Designing a nanobody against a Sphingobacterium peptidase domain protein

The target is a Peptidase S24/S26A/S26B/S26C domain-containing protein from Sphingobacterium, and the sequence used may be just one domain of it. The binder is a 118-residue nanobody.

Target sequence: MLKLTTTPSKSNVKAKCHYFEAQGNSMNNGKIYNAITDGMVLQCSEVPKDEWSAKIPELIAFSCVFMMYDGDIILKSVYYVSQDCKTITLRSLNSNKKEYPDFEIELANVRTVYIVDKRVI

Starting nanobody: QVQLVEYGGGSVQAGGYLRLSCVASGSISDLAILGWYRQAPGKERELVASILLHDYTIYADSVKGRFTISRDNAKNTVYLQMNSLKPEDTAVYYCAAAYEGLRGDYYWGQGTQVTVSS

Structure prediction before any mutation:
Amino acid sequence: MLKLTTTPSKSNVKAKCHYFEAQGNSMNNGKIYNAITDGMVLQCSEVPKDEWSAKIPELIAFSCVFMMYDGDIILKSVYYVSQDCKTITLRSLNSNKKEYPDFEIELANVRTVYIVDKRVI
Amino acid sequence: QVQLVEYGGGSVQAGGYLRLSCVASGSISDLAILGWYRQAPGKERELVASILLHDYTIYADSVKGRFTISRDNAKNTVYLQMNSLKPEDTAVYYCAAAYEGLRGDYYWGQGTQVTVSS
Repeated sequence: MLKLTTTPSKSNVKAKCHYFEAQGNSMNNGKIYNAITDGMVLQCSEVPKDEWSAKIPELIAFSCVFMMYDGDIILKSVYYVSQDCKTITLRSLNSNKKEYPDFEIELANVRTVYIVDKRVI
Repeated sequence: QVQLVEYGGGSVQAGGYLRLSCVASGSISDLAILGWYRQAPGKERELVASILLHDYTIYADSVKGRFTISRDNAKNTVYLQMNSLKPEDTAVYYCAAAYEGLRGDYYWGQGTQVTVSS
């Protein structure tokens, strides 16, 4: 699961970063090059909603944060996007599929999408 | 660490074709993103074509229908078939690869020059 941390925002043009703190082990695959471990801070960029139809299919293979309309905040890798761009299949980087199975979300239920740019600390 | 080496660049007349190859130093089966970018003088590097998970492909609008990206995992190689070449395709072409997850963690080749004469 994911916990929102203090978000620095700049009212100026160009650079807008959002920071999230990862919780749990669903994104911990034990590999130094891409594991996201419990307590790790992630620097993320928002995908503007008016760009979703063009950009959502390009998120395949990237870790993203989905802030859901119901208040859930989901950190997962995008595994598949339906042809009509209405559903997204999400997966955990941790290979334990019994504990962390793949699942679908409907884009209509998503308030905000962020791409994870890098791990911080 | 993944090392990428591009082959197949060169000079060709407009309307011609070239096939680029990108050979990786290790297995490409663990890489979730494989692609080709290009940079013309005075311009920013731009995406040309990419293969993502499930062999989902993305092409720049300027190359759709003319270029085809493909891969051969057994040879650790990514290809770019370039047909109906135009002078505006002139650029240095870079192979790029990334593991699943982080957007900023691409590995890059050193590039190969493609020059298309009118």

The site on the target spans strand residues A61 to S63, S77 to Y80, R91 and I115 to R119, helix residue E58, and loop residues including Y33, N34, I60 and L93. Numbering runs sequentially along each chain, without an antibody scheme.

Every structure here, and every gain, loss or lack of change in binding, is estimated by computation rather than measured. Each candidate carries mutations in the nanobody's binding loops (CDRs) and is compared with the template, the best design so far.

1. Problem: How do L53F in CDR2 and E100S in CDR3 affect the starting design? Solution: Predicted binding is reduced, and the template stays. Binder L53 lies against target I60, A61 and Y79, while binder E100 forms a salt bridge with target R91 and hydrogen-bonds to target N34 and S77. Serine cannot keep that charge pairing, a plausible cost, but the candidate has no reliable pose to check.

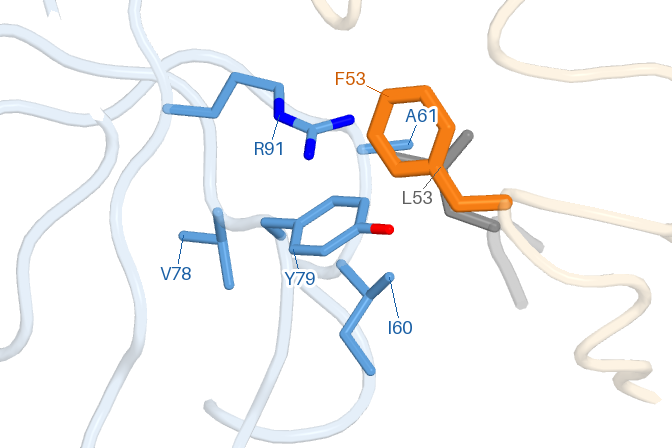
L53F is shown near target I60, A61 and Y79, with the old side chain gray, the new one orange and target residues blue. Each close-up shows one of several predicted models, with close polar atoms joined by dashes; some don't hold up in repeat predictions, and the text doesn't count them.

2. Problem: What follows from Y56R in CDR2 and R103F in CDR3? Solution: The candidate is a better predicted binder and becomes the template. Binder 103 gives up a salt bridge with target D117, and its new ring rests on target N34, I36, S63, V116 and R119. Binder 56 loses its contact with target I60. The pose shifts, and the backbone of binder L102 now pairs with that of target A61. Covering the nonpolar I36 and V116 may outweigh the lost charge pair, though neither mutation is tested alone.

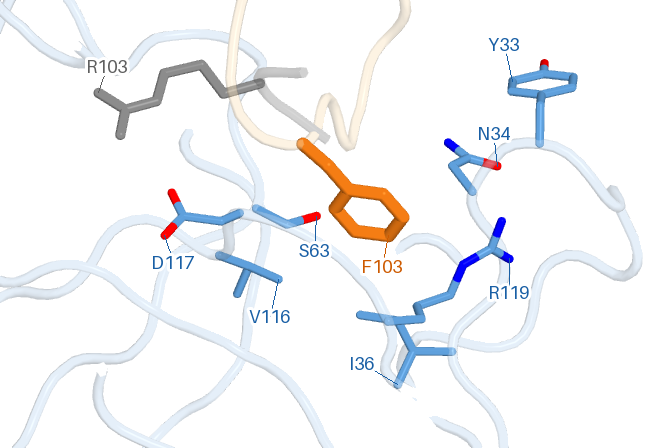
R103F is shown with target N34, I36, S63, V116, D117 and R119.

3. Problem: What about R56K in CDR2 with Y106N in CDR3? Solution: Predicted binding is sharply reduced, and the model cannot place the nanobody with confidence. Binder R56 has no steady partner in this template, whereas binder Y106 leans on target F62. Trading that aromatic ring for a small polar amide seems the likelier cause.

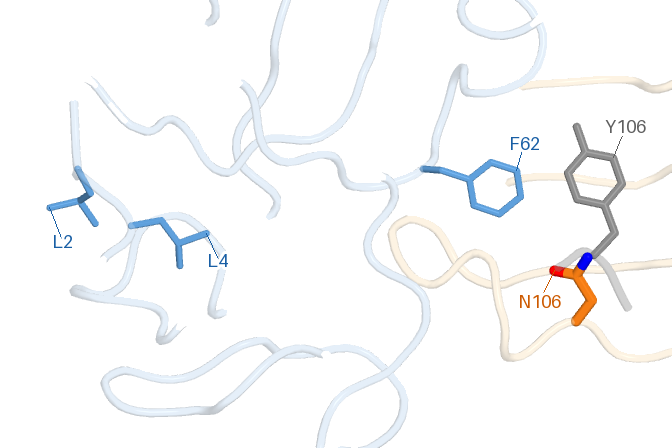
Y106N is shown with target L2, L4 and F62.

4. Problem: How does R56K fare alongside G101L and D105S in CDR3? Solution: This is a much poorer predicted binder, with no dependable pose. Binder G101 hydrogen-bonds through its backbone to target A61 and S63, while binder D105 only grazes target F62. Glycine allows close approach and unusual backbone angles, so leucine may disturb the loop's fit.

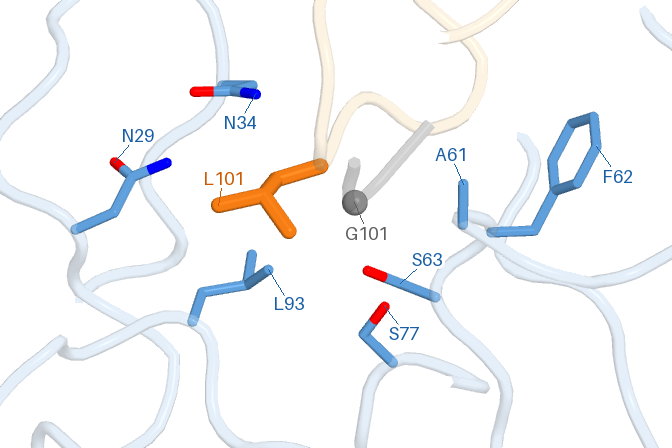
G101L is shown with target N34, A61, F62 and S63.

5. Problem: What is the effect of I58Y in CDR2 and F103D in CDR3? Solution: The pair is predicted to weaken binding greatly, leaving the pose uncertain. Binder I58 makes no lasting contact, but binder F103 covers target I36 and V116. Aspartate would put a negative charge on that nonpolar patch, close to target D117, which probably suits it badly.

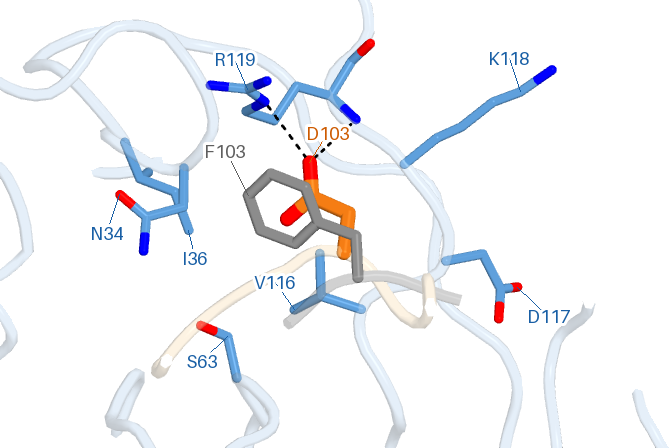
F103D is shown with target I36, V116, D117 and R119.

6. Problem: What happens with D30E in CDR1 plus Y99K and Y106N in CDR3? Solution: The candidate is expected to be a far weaker binder, and no trustworthy pose emerges. Binder D30 has no regular target contact. The two binder tyrosines do: Y99 touches target Y33 and N34, and Y106 touches target F62. Y106N recurs from candidate 3, which casts suspicion on it without isolating it.

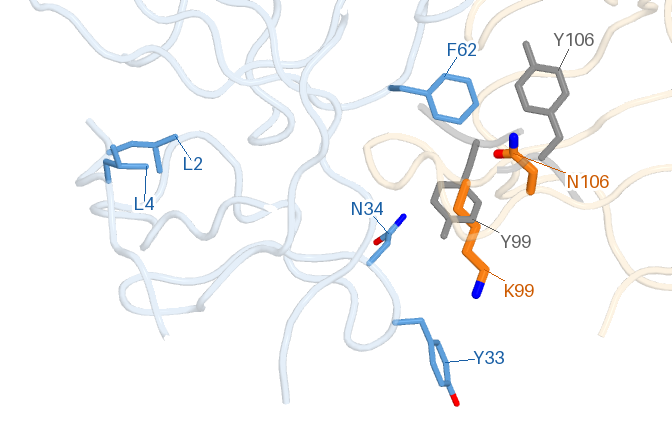
Y99K and Y106N are shown with target Y33, N34 and F62.

7. Problem: How do D30F in CDR1 and G101A and D105A in CDR3 turn out? Solution: Predicted binding is greatly reduced, with no convincing placement. The two binder aspartates contribute little direct contact, which points toward binder G101 and its backbone bonds to target A61 and S63. Even a methyl group may be unwelcome there, although the aspartates could matter for loop shape.

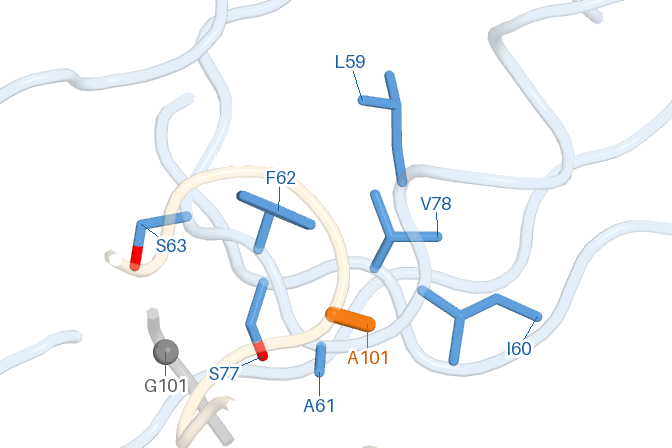
G101A, laid onto the template's pose, is shown with target A61, F62 and S63.

8. Problem: What comes of L53A in CDR2 with F103I and G104D in CDR3? Solution: The result is a far poorer predicted binder whose pose is unresolved. Alanine shortens the binder side chain that meets target Y79, and isoleucine removes the ring over target I36 and V116. Binder G104 pairs backbone to backbone with target V116, so aspartate there may strain the loop or repel target D117.

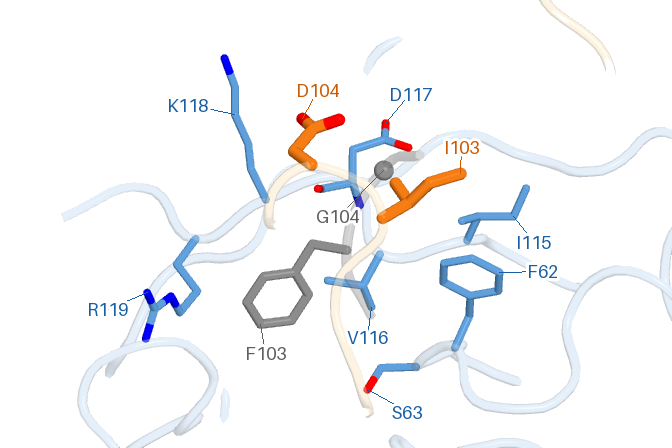
F103I and G104D are shown with target I115, V116, D117 and R119.

9. Problem: What do D30W in CDR1 and G101L and G104Y in CDR3 do? Solution: They are predicted to weaken binding severely, and the complex cannot be modelled reliably. Binder D30 has no steady contact to lose. Both binder glycines, however, make backbone bonds, to target A61, S63 and V116, and bulky replacements plausibly disrupt them.

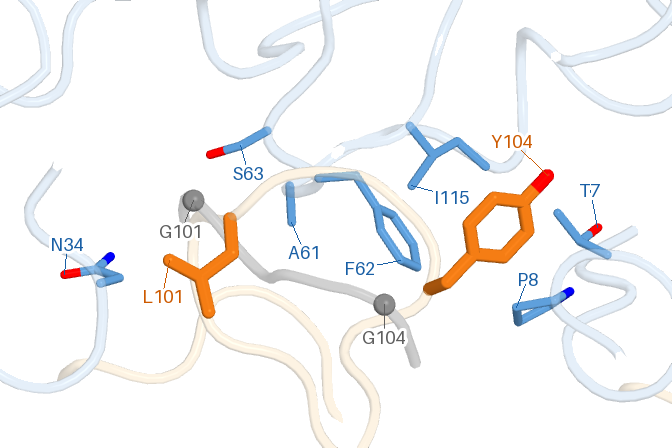
G101L and G104Y, laid onto the template's pose, are shown with target A61, F62, S63 and I115.

10. Problem: How do L53Y and I58V, both in CDR2, compare with the template? Solution: Predicted binding is improved, and both mutations carry forward. Binder L53 reaches only target Y79 in the template, whereas tyrosine reaches target I60 too. Binder 58 has no steady contact before or after, so the broader ring is the likelier contributor. Phenylalanine at 53 appears in the poorer candidate 1, but with E100S and on a different template.

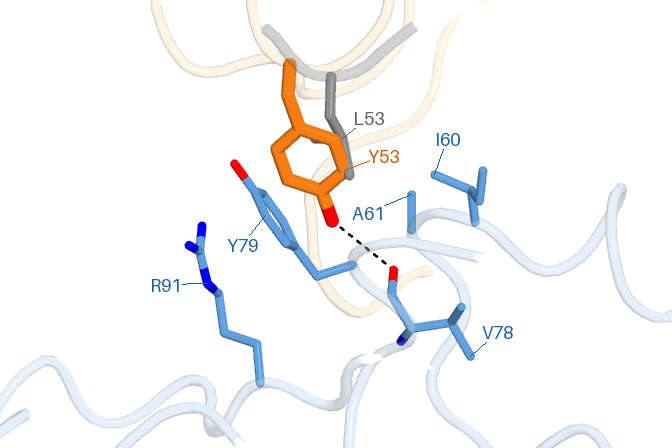
L53Y is shown with target I60, A61 and Y79.

11. Problem: What results from I33V in CDR1 with Y99E and L102R in CDR3? Solution: The candidate is expected to be a much stronger binder and is the new template. Binder V33 keeps target I60 but loses A61, and binder E99 keeps target Y33 but loses N34. Binder R102, like leucine, lies on target F62 and pairs with the backbone of target A61 and S63. Elsewhere, binder L52 gains target I60, binder A98 gains target F62, and binder G101 bonds to target N34. The loops may seat better, but the mutated residues' own contacts do not explain the gain.

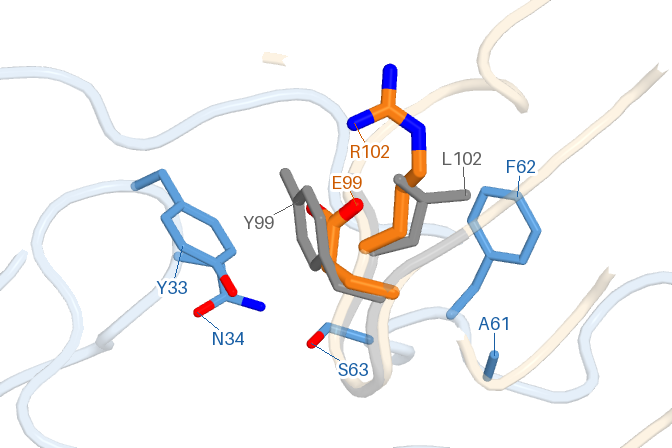
L102R and Y99E are shown with target Y33, N34, A61, F62 and S63.

12. Problem: How does CDR3 respond to G101M, R102L and D105W? Solution: Predicted binding is heavily reduced, and no credible pose is found. Leucine at binder 102 makes the same backbone bonds in earlier templates, though reverting may undo some of the last gain. Methionine may upset the bonds from binder 101 to target N34, A61 and S63, while tryptophan adds bulk where binder D105 just brushes target F62.

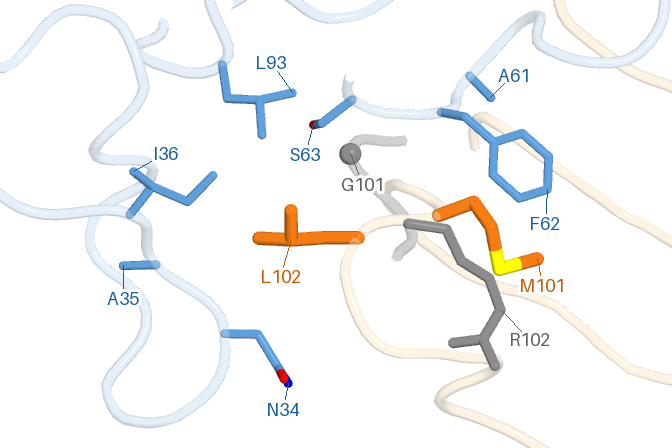
R102L and G101M are shown with target N34, A61, F62 and S63.

13. Problem: What changes with E100I and F103I in CDR3? Solution: This is a poorer predicted binder. Binder I100 keeps the backbone bond to target N34 and touches target R91 and L93, but cannot form the salt bridge. Binder I103 still covers target I36 and V116, losing S63 and D117 while adding K118. Binder Y53 gains contacts with target A61 and V78, which apparently do not make up for the lost charge pair and ring.

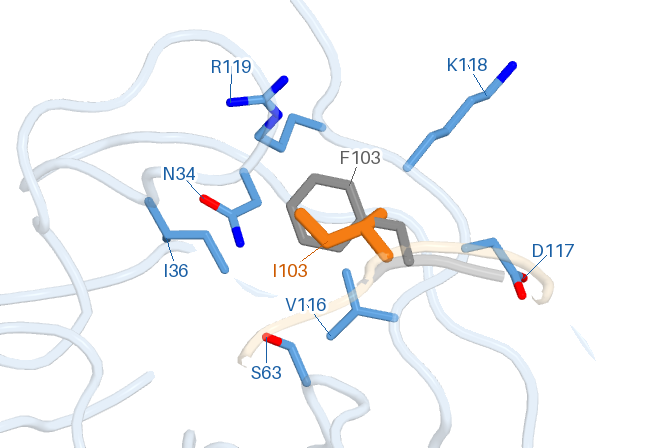
F103I is shown with target I36, S63, V116, D117 and K118.

14. Problem: What about R56W in CDR2 with G104H and Y106W in CDR3? Solution: The candidate is expected to be a much weaker binder, with no settled pose. In the current template, binder R56 hydrogen-bonds to the backbone of target Y79 and lies on target Y80. Binder Y106 bonds to the backbone of target E58 beside F62, and binder G104 pairs with target V116. Bulkier rings could disturb any of these.

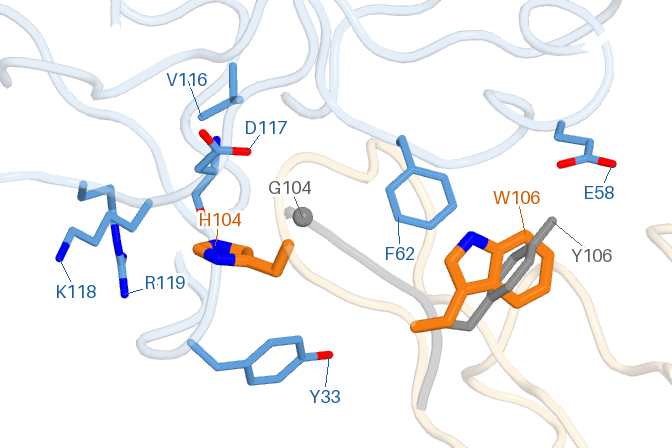
G104H and Y106W, laid onto the template's pose, are shown with target E58, F62, V116 and D117.

15. Problem: What is the outcome of G101D and R102G in CDR3? Solution: These are predicted to weaken binding substantially, and the placement is doubtful. Both binder positions make backbone bonds to target A61 and S63. Aspartate adds a charged side chain at that close approach, while glycine removes the one lying on target F62 and may loosen the loop.

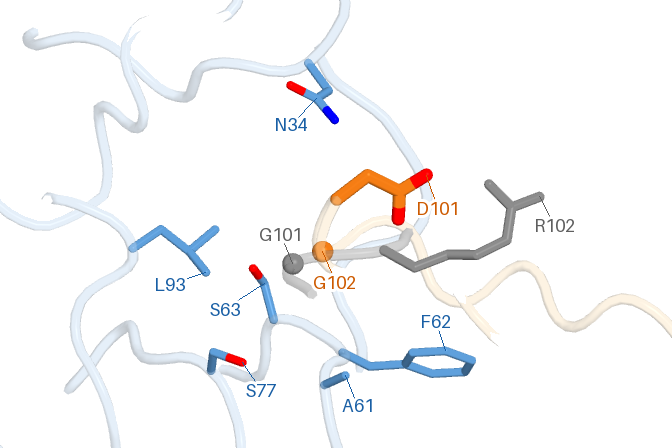
R102G and G101D are shown with target N34, A61, F62 and S63.

16. Problem: How do G101R and F103L in CDR3 perform? Solution: Predicted binding is greatly reduced, and the pose shifts. Binder R101 keeps the backbone bond to target A61 and adds bonds to the backbone of target E58 and I60, but loses those to target N34 and S63. Binder L103 stays on target I36 and V116 yet leaves N34 and S63. Binder E99 and E100 lose their contacts with target Y33 and N34, respectively. The new contacts seem to come at the expense of the loop's fit.

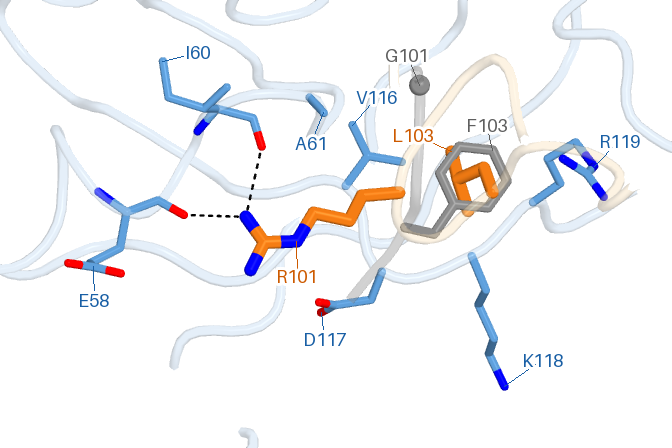
F103L and G101R are shown with target E58, I60, A61, V116 and R119.

The best design is candidate 11, which carries I33V, L53Y, Y56R, I58V, Y99E, L102R and R103F. It is a far better predicted binder than the start, and its interface is modelled with confidence.

Final nanobody: QVQLVEYGGGSVQAGGYLRLSCVASGSISDLAVLGWYRQAPGKERELVASILYHDRTVYADSVKGRFTISRDNAKNTVYLQMNSLKPEDTAVYYCAAAEEGRFGDYYWGQGTQVTVSS

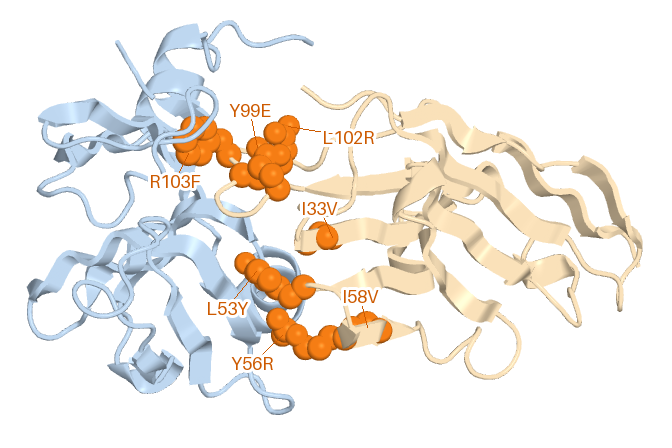
The final complex is shown with the target pale blue, the binder pale orange and side chains that differ from the start as orange spheres.

The predictions favor a CDR3 whose backbone, at binder 101, 102 and 104, hydrogen-bonds to target A61, S63 and V116. They favor glycine at binder 101 and 104, phenylalanine at 103 over target I36 and V116, glutamate at 100 for target R91, and tyrosine at 106 against target F62. In CDR2, the best design uses tyrosine at 53 across target I60 and Y79, and arginine at 56 beside target Y79 and Y80. Binder V33, E99 and R102 are favored as a set. The predictions argue against replacing either glycine, removing the charge at 100, or giving up the rings at 103 and 106. Because every candidate combines mutations, each of these preferences remains an inference.